# Reading a nanobody interface with acyl-CoA thioesterase

The starting design is a 122-residue nanobody that meets its target, acyl-CoA thioesterase, with CDR2, CDR3 and part of its framework. All structures and binding effects described here are computed, not measured.

Starting nanobody: EVQLVESGGGLVQPGRSLTLSCAASGFTVRGSMMGWYRQAPGKQRELVALIWGRRTAYADSVKGRFTISRDNAKNSIYLQMNSLRPEDTALYYCAKGTYIISGGDPGLRLYWGQGTQVTVSS

Target: MTYTTQRKVRFEHCDPAGIVFYPRYFEMINATVEDWFEEVVQSGFNQLVASGRSVPTVAIETQFHAPSRLGENLAFHLVPLHAGRTSLKLEITATSKEQNRLTCQVTVVLIDLTTGRPLPWPETMRQHFSRNDT

Structure prediction before any mutation:
Amino acid sequence: MTYTTQRKVRFEHCDPAGIVFYPRYFEMINATVEDWFEEVVQSGFNQLVASGRSVPTVAIETQFHAPSRLGENLAFHLVPLHAGRTSLKLEITATSKEQNRLTCQVTVVLIDLTTGRPLPWPETMRQHFSRNDT
Amino acid sequence: EVQLVESGGGLVQPGRSLTLSCAASGFTVRGSMMGWYRQAPGKQRELVALIWGRRTAYADSVKGRFTISRDNAKNSIYLQMNSLRPEDTALYYCAKGTYIISGGDPGLRLYWGQGTQVTVSS
Repeated sequence: MTYTTQRKVRFEHCDPAGIVFYPRYFEMINATVEDWFEEVVQSGFNQLVASGRSVPTVAIETQFHAPSRLGENLAFHLVPLHAGRTSLKLEITATSKEQNRLTCQVTVVLIDLTTGRPLPWPETMRQHFSRNDT
Repeated sequence: EVQLVESGGGLVQPGRSLTLSCAASGFTVRGSMMGWYRQAPGKQRELVALIWGRRTAYADSVKGRFTISRDNAKNSIYLQMNSLRPEDTALYYCAKGTYIISGGDPGLRLYWGQGTQVTVSS
């Protein structure tokens, strides 16, 4: 299933004309990834760090399709695309009134904070990355 | 060159407090990922606390008792350790972490200080 959350466009996200300034979308995208890890994977970022691990972002690709305005509610949709041994590629899209505003692919890696090396995803996490092998 | 010098360790009774300091040189602690780690005798080194940007995180064993902080003017980080227990006895290390992403595997490069001993005993 697609993970979906709602985020309101606020003054802090906008240029003076009330249009979302593009770097502010990345704050909302990152928050969506963090929320997904906490709510779906059941391993939020504070829990990961407490167990000596982190999930840094190593790549982002984004296409912006249409502007978003102050006061809109954006639906952010997250789908896991591909899980490697230590990496995970996620697709995030943002929509309002069923119109696509952006499409983003984020790649993250599981890192051991003590050794500094990538770690394979434990099965307790991997089980949440596959949606019928897609 | 990256240098980290810890200080403030010592022998203390259970329930007391200590403040550890780490003076950094060769880089700016502002904007860096910094942490405190510890290694008890016969145990593996473990993360205690991490600070980066406006965020902090703690190992469960110290949450609520230890506080990491940063002073950009002194280019230093600190660990305030309250309600110390014998289990907190360890060599405490200051660390700087740098994510390295090169054409191969991504990773975290860790730079360490020499450590400062904390002993909690009756």

Numbering is sequential along each chain, not by an antibody scheme, and residues are the nanobody's unless labelled as target.

L47, L50 and A57 gather around target V49 on a helix, while R55 forms a salt bridge with target E34. In CDR3, Y99 hydrogen-bonds to target S54, and I101 and P106 lean on target V58. Y37, L108 and L110 hold the target loop containing L113, T114 and G116.

Each design is built on and compared with the baseline, the best design so far.

## Y58W+L108H

What happens with tryptophan at 58 and histidine at 108?

Result: Y58W+L108H brings a large predicted loss. Y58 only grazes target A50, whereas L108 lies against target L113 and G116. A polar ring may suit that spot poorly, but the design has no reliable pose and neither mutation is isolated.

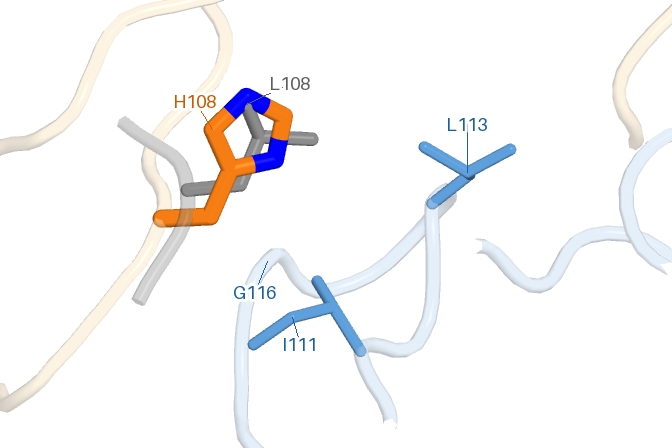
L108H is laid onto the earlier pose near target I111, L113 and G116, with the old side chain gray, the new one orange and target residues blue. Only one of the repeated predictions is pictured each time, with dashes for its possible hydrogen bonds; the text counts only contacts that most of the models share.

## M33F+R55N+Y99F

How does a mutation in each CDR fare?

Result: M33F+R55N+Y99F scores far below the baseline, and its placement is uncertain. M33 only brushes target L113, so likelier causes are losing R55's charge, which pairs with target E34, and Y99's hydroxyl near target S54.

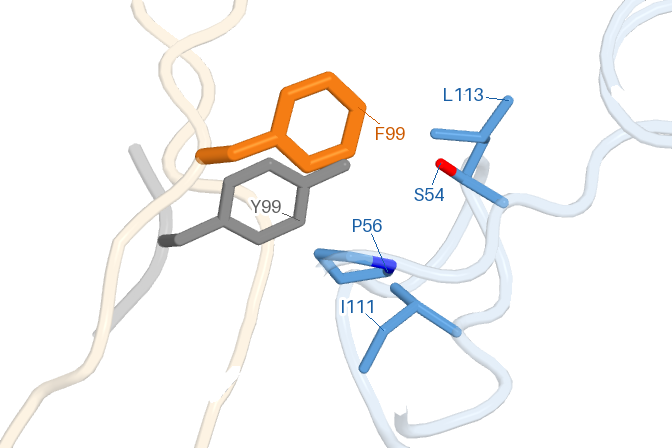
Y99F is shown with target S54, P56, I111 and L113.

## Y99V

What does valine do in place of this CDR3 tyrosine?

Result: Y99V is expected to hurt. Tyrosine bonds to target S54 and rests against target P56 and I111. Valine is shorter and has no hydroxyl, so it probably cannot do both jobs, though no dependable pose confirms this.

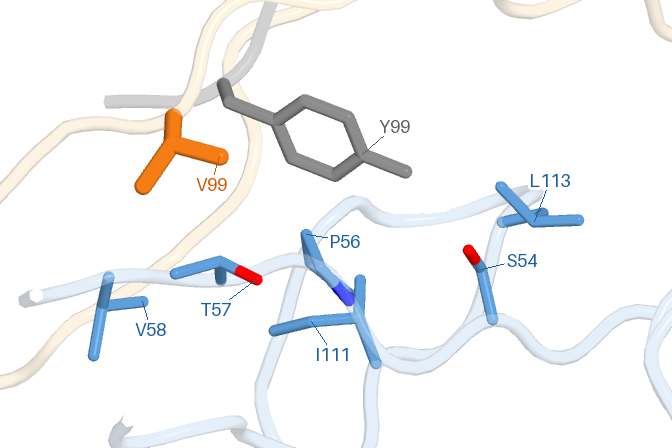
Y99V appears among target S54, P56, V58 and I111.

## G107M

What follows when this CDR3 glycine acquires a side chain?

Result: G107M improves predicted binding and joins the baseline. Glycine skims target I111 and G116, and methionine extends that light contact to target R117 and P118. Its flexible, nonpolar chain plausibly covers more of the loop.

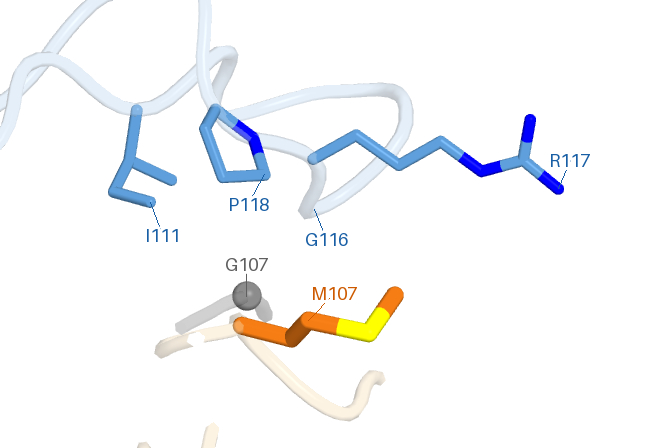
G107M is shown beside target I111, G116, R117 and P118.

## A57Q

How does glutamine compare with alanine in CDR2?

Result: A57Q is far inferior by the score. Alanine's methyl group sits against target V49, while the glutamine design cannot be placed reliably. A longer, polar chain may not fit so near the helix.

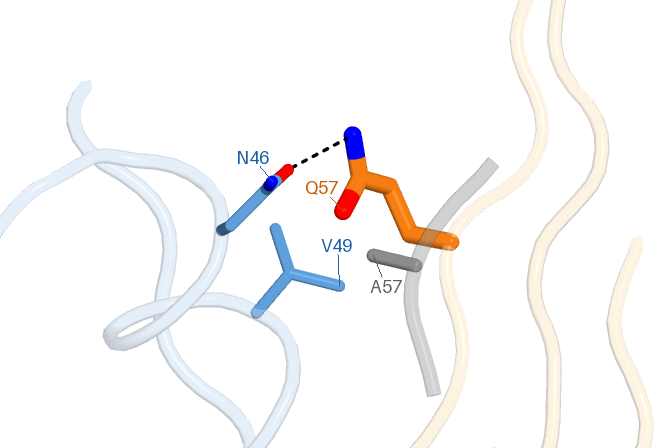
A57Q appears with target N46 and V49.

## L108M

Does it matter which nonpolar residue occupies 108?

Result: L108M sharply reduces predicted binding. Both residues contact target L113 and G116 and make a backbone hydrogen bond to the latter, so the contacts do not explain the loss. Leucine's branched shape may matter.

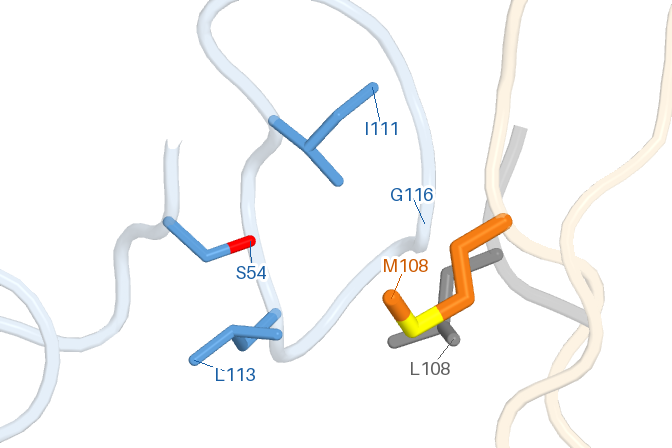
L108M is drawn with target S54, I111, L113 and G116.

## A57V+Y58P+A59L

What comes of three consecutive nonpolar replacements in CDR2?

Result: A57V+Y58P+A59L scores below the baseline. V57 keeps target V49 and adds target A50, which positions 58 and 59 still only graze. However, L47 loses target V49, suggesting that added bulk or proline's rigidity shifts the fit.

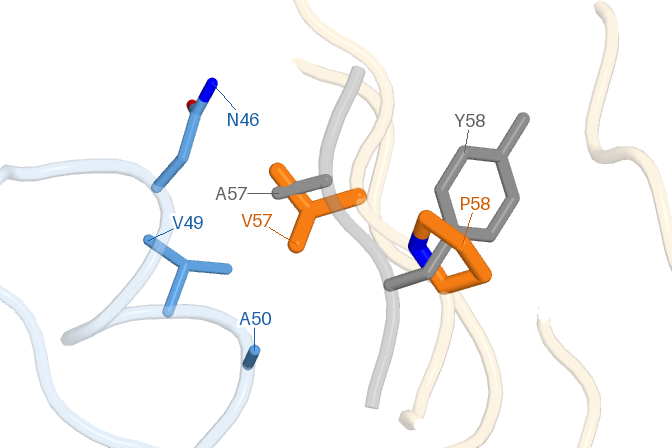
A57V and Y58P are shown near target N46, V49 and A50.

## P106R+L110M

How does CDR3 respond to arginine at 106 and methionine at 110?

Result: P106R+L110M gives a predicted loss. Position 106 leaves target V58 and V109 for target G116, putting its positive charge near target R117. Contact between position 110 and target T114 weakens, and L47 loses target L113. These costs apparently outweigh the new contacts, including a salt bridge from D105 to target R117.

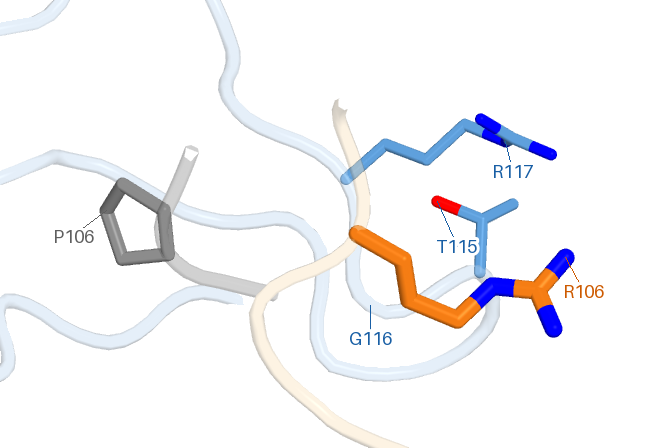
P106R appears near target T115, G116 and R117, with the old binder laid onto the new pose.

## G104A+P106F+M107G

What if 104 becomes alanine, 106 turns aromatic and 107 reverts to glycine?

Result: G104A+P106F+M107G leaves predicted binding essentially unchanged, so the baseline stays. F106 keeps target V58 and trades target V109 for target P56 and I111. G107 gives up target R117 and P118, and 104 makes no lasting contact either way. A gain at 106 may offset the missing methionine.

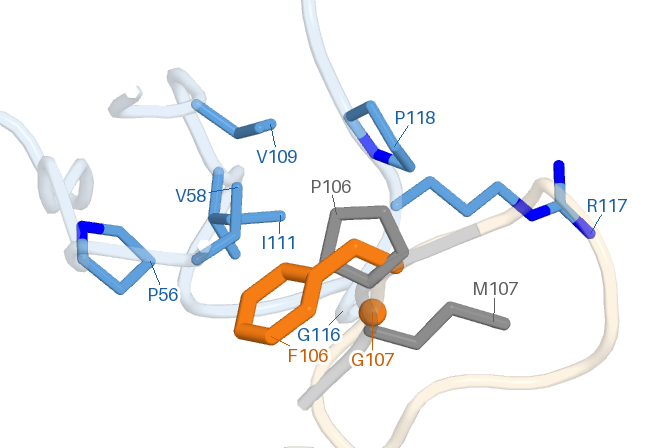
P106F and M107G are drawn with target P56, V58, V109, I111, R117 and P118.

## M107L+L108R

How do leucine and arginine fare beside the target loop?

Result: M107L+L108R is expected to hurt greatly, and no trustworthy pose emerges. M107 touches the loop lightly, while L108 nestles against target L113. Charge beside that nonpolar residue is a plausible cause, though M107L may contribute.

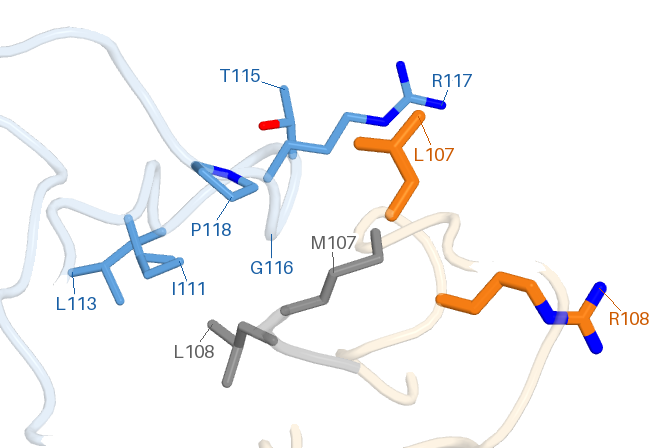
M107L and L108R are laid onto the earlier pose near target I111, L113, G116 and R117.

## R55M+Y99I

What happens when two polar contact residues turn nonpolar?

Result: R55M+Y99I scores far below the baseline. M55 meets target F45 but cannot pair with target E34. I99 retains target P56 while losing target S54 and I111. Nonpolar contact alone seems a poor substitute.

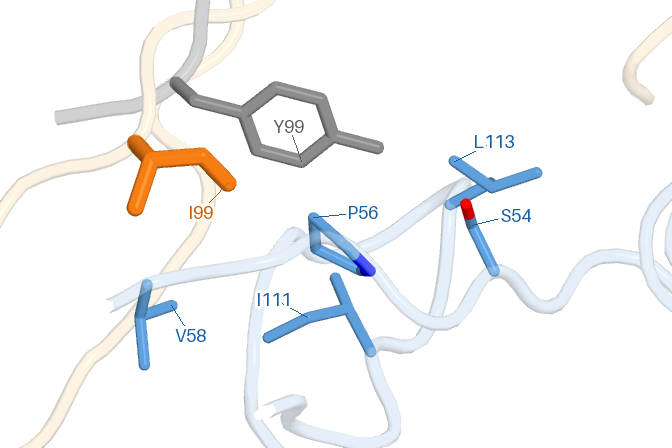
Y99I is shown among target S54, P56, V58 and I111.

## T56W+P106F

What do aromatic rings at 56 and 106 bring?

Result: T56W+P106F yields a predicted gain and becomes the baseline. Like threonine, W56 only brushes target N46. F106 lies against target P56 and V58, where proline meets target V58 and V109. The broader ring probably suits this nonpolar patch, but neither mutation is tested alone.

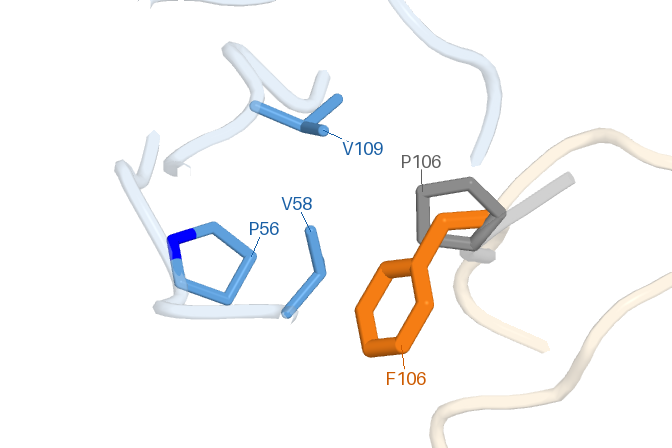
P106F appears with target P56, V58 and V109.

## L50W+R55Y+L110S

How do two CDR2 aromatics combine with serine at 110?

Result: L50W+R55Y+L110S greatly reduces predicted binding. The original residues engage target V49, E34 and T114, respectively, and the new pose is unresolved. Crowding, lost charge and reduced nonpolar surface could each contribute.

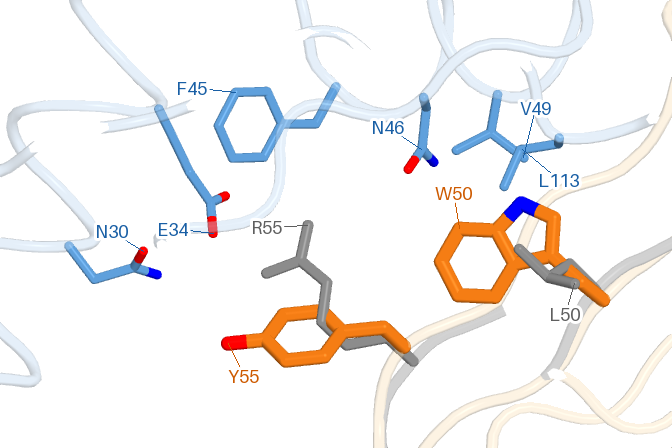
L50W and R55Y are laid onto the earlier pose near target E34, F45, N46 and V49.

## R55P

What is the effect of proline at 55?

Result: R55P causes a large predicted loss. The salt bridge to target E34 disappears, and proline finds no stable contact, although W56 gains target V49. This supports a role for the charge pair, though proline may also distort CDR2.

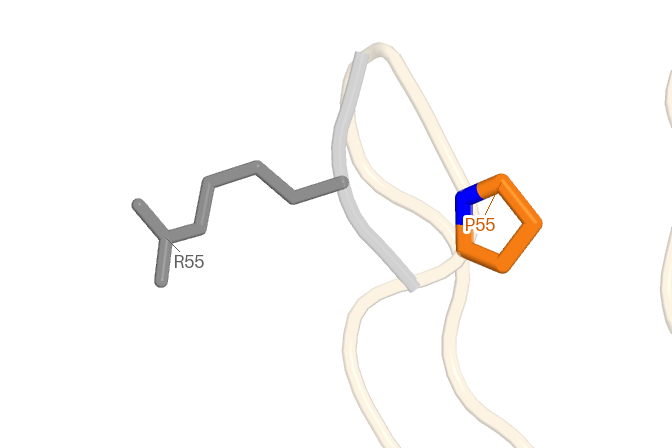
R55P is shown with the old binder laid onto the new pose and no target residue near enough to draw.

## S32A+A57G+Y58D

What follows from smaller residues at 32, 57 and 58?

Result: S32A+A57G+Y58D is superior by the score and is carried forward. Position 32 still has no steady contact. G57 exchanges alanine's firmer contact with target V49 for light touches on target F45, N46 and V49, and D58 skims target V49 as well as A50.

Although L47 loses target V49, D60 gains a backbone hydrogen bond to target A50, R55 reaches target F45, and Y37 meets target T114. A trimmer CDR2 may settle better against the helix, but no single mutation can be credited.

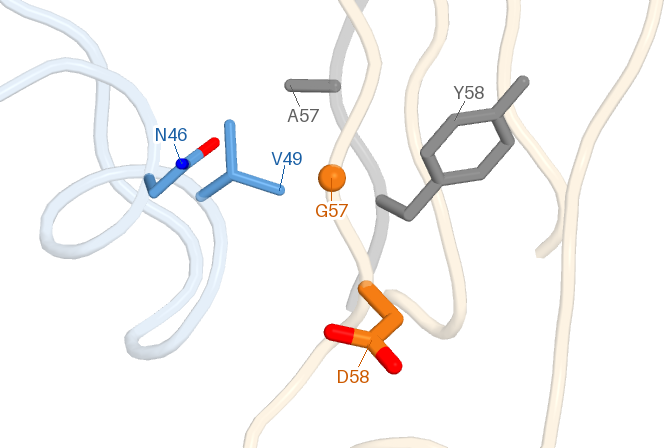
A57G and Y58D are drawn beside target N46 and V49.

## D58E+A59V+F106Y

How do three modest enlargements fare?

Result: D58E+A59V+F106Y is far inferior by the score. Positions 58 and 59 still graze target V49 and A50, and Y106 keeps target P56 and V58, so local contacts offer no explanation. Elsewhere, Y37 and L110 both lose target T114, perhaps reflecting a shifted pose.

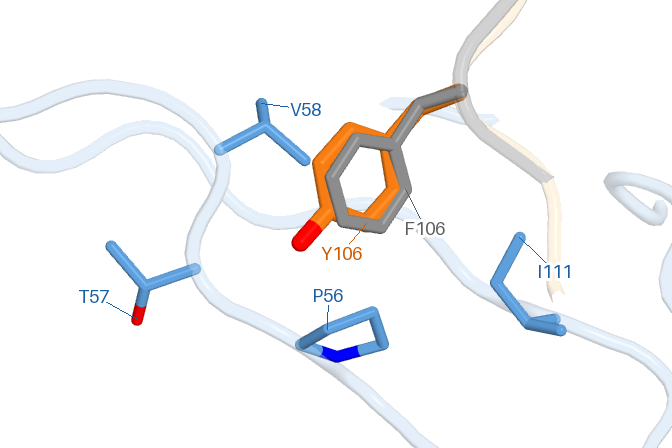
F106Y appears with target P56, T57, V58 and I111.

## R55Y+G57P+D58P

What do a tyrosine and two prolines do to CDR2?

Result: R55Y+G57P+D58P reduces predicted binding. Y55 loses target E34 and F45, P58 grazes only target A50, and D60 loses its bond there. New contacts from R54, W56 and P57 to target N46, and from W56 to target F45, may partly compensate.

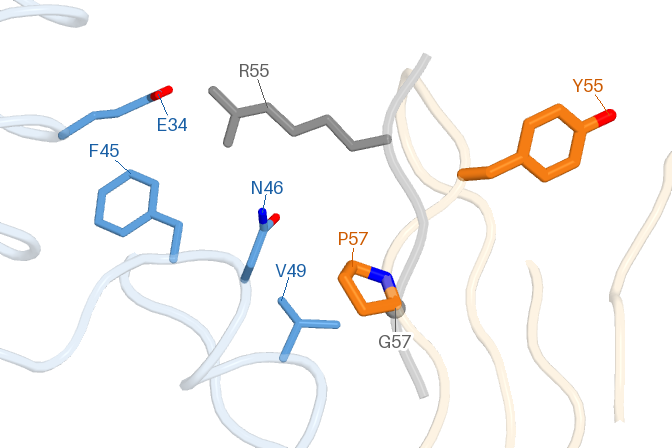
R55Y and G57P are shown with target E34, F45, N46 and V49.

## L50D+Y99D

How does the interface respond to two aspartates?

Result: L50D+Y99D is expected to hurt severely, and the design has no convincing placement. L50 covers target V49, while Y99 covers target P56 and I111 and bonds to target S54. Burying short, charged side chains on these largely nonpolar surfaces is probably costly.

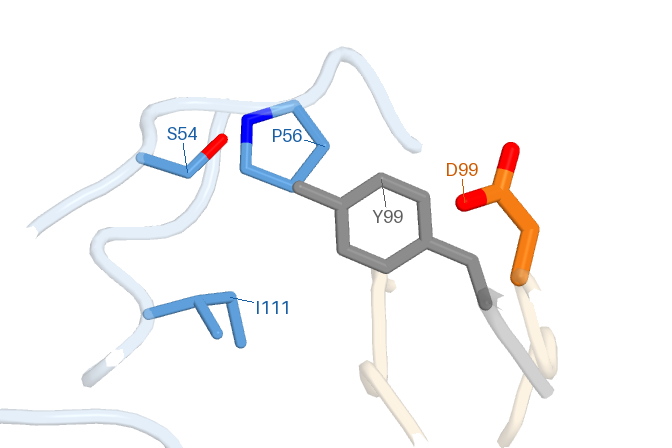
Y99D is laid onto the earlier pose beside target S54, P56 and I111.

## The final design

The best design is S32A+T56W+A57G+Y58D+P106F+G107M. It scores far above the start, and its interface is predicted with confidence.

Final nanobody: EVQLVESGGGLVQPGRSLTLSCAASGFTVRGAMMGWYRQAPGKQRELVALIWGRRWGDADSVKGRFTISRDNAKNSIYLQMNSLRPEDTALYYCAKGTYIISGGDFMLRLYWGQGTQVTVSS

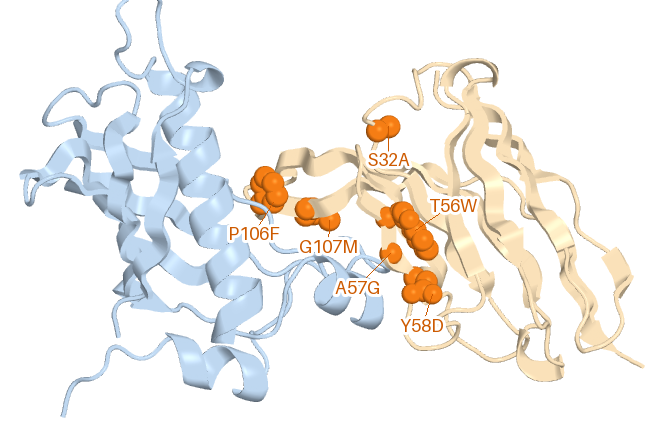
The whole final complex shows the target in pale blue and the nanobody in pale orange, with side chains that differ from the start as orange spheres.

## What this target wants

The predictions favor nonpolar contact supported by a few well-placed polar bonds. Arginine at 55 pairs with target E34, and tyrosine at 99 bonds to target S54 while covering target P56 and I111. Leucine at 108 fits against target L113 and G116, where even methionine scores poorly. Every design replacing one of these three fares worse.

Around them, Y37, L47 and L110 hold target L113 and T114, and L50 covers target V49. Methionine at 107 is expected to help near target R117. Phenylalanine at 106, over target P56 and V58, is favored in combination with W56. Glycine at 57 and aspartate at 58 are likewise favored as part of a group, accompanying D60's backbone bond to target A50.

The predictions argue against larger residues at 57 and, on the weaker evidence of combined mutations, against charge at 50, 99, 106 or 108.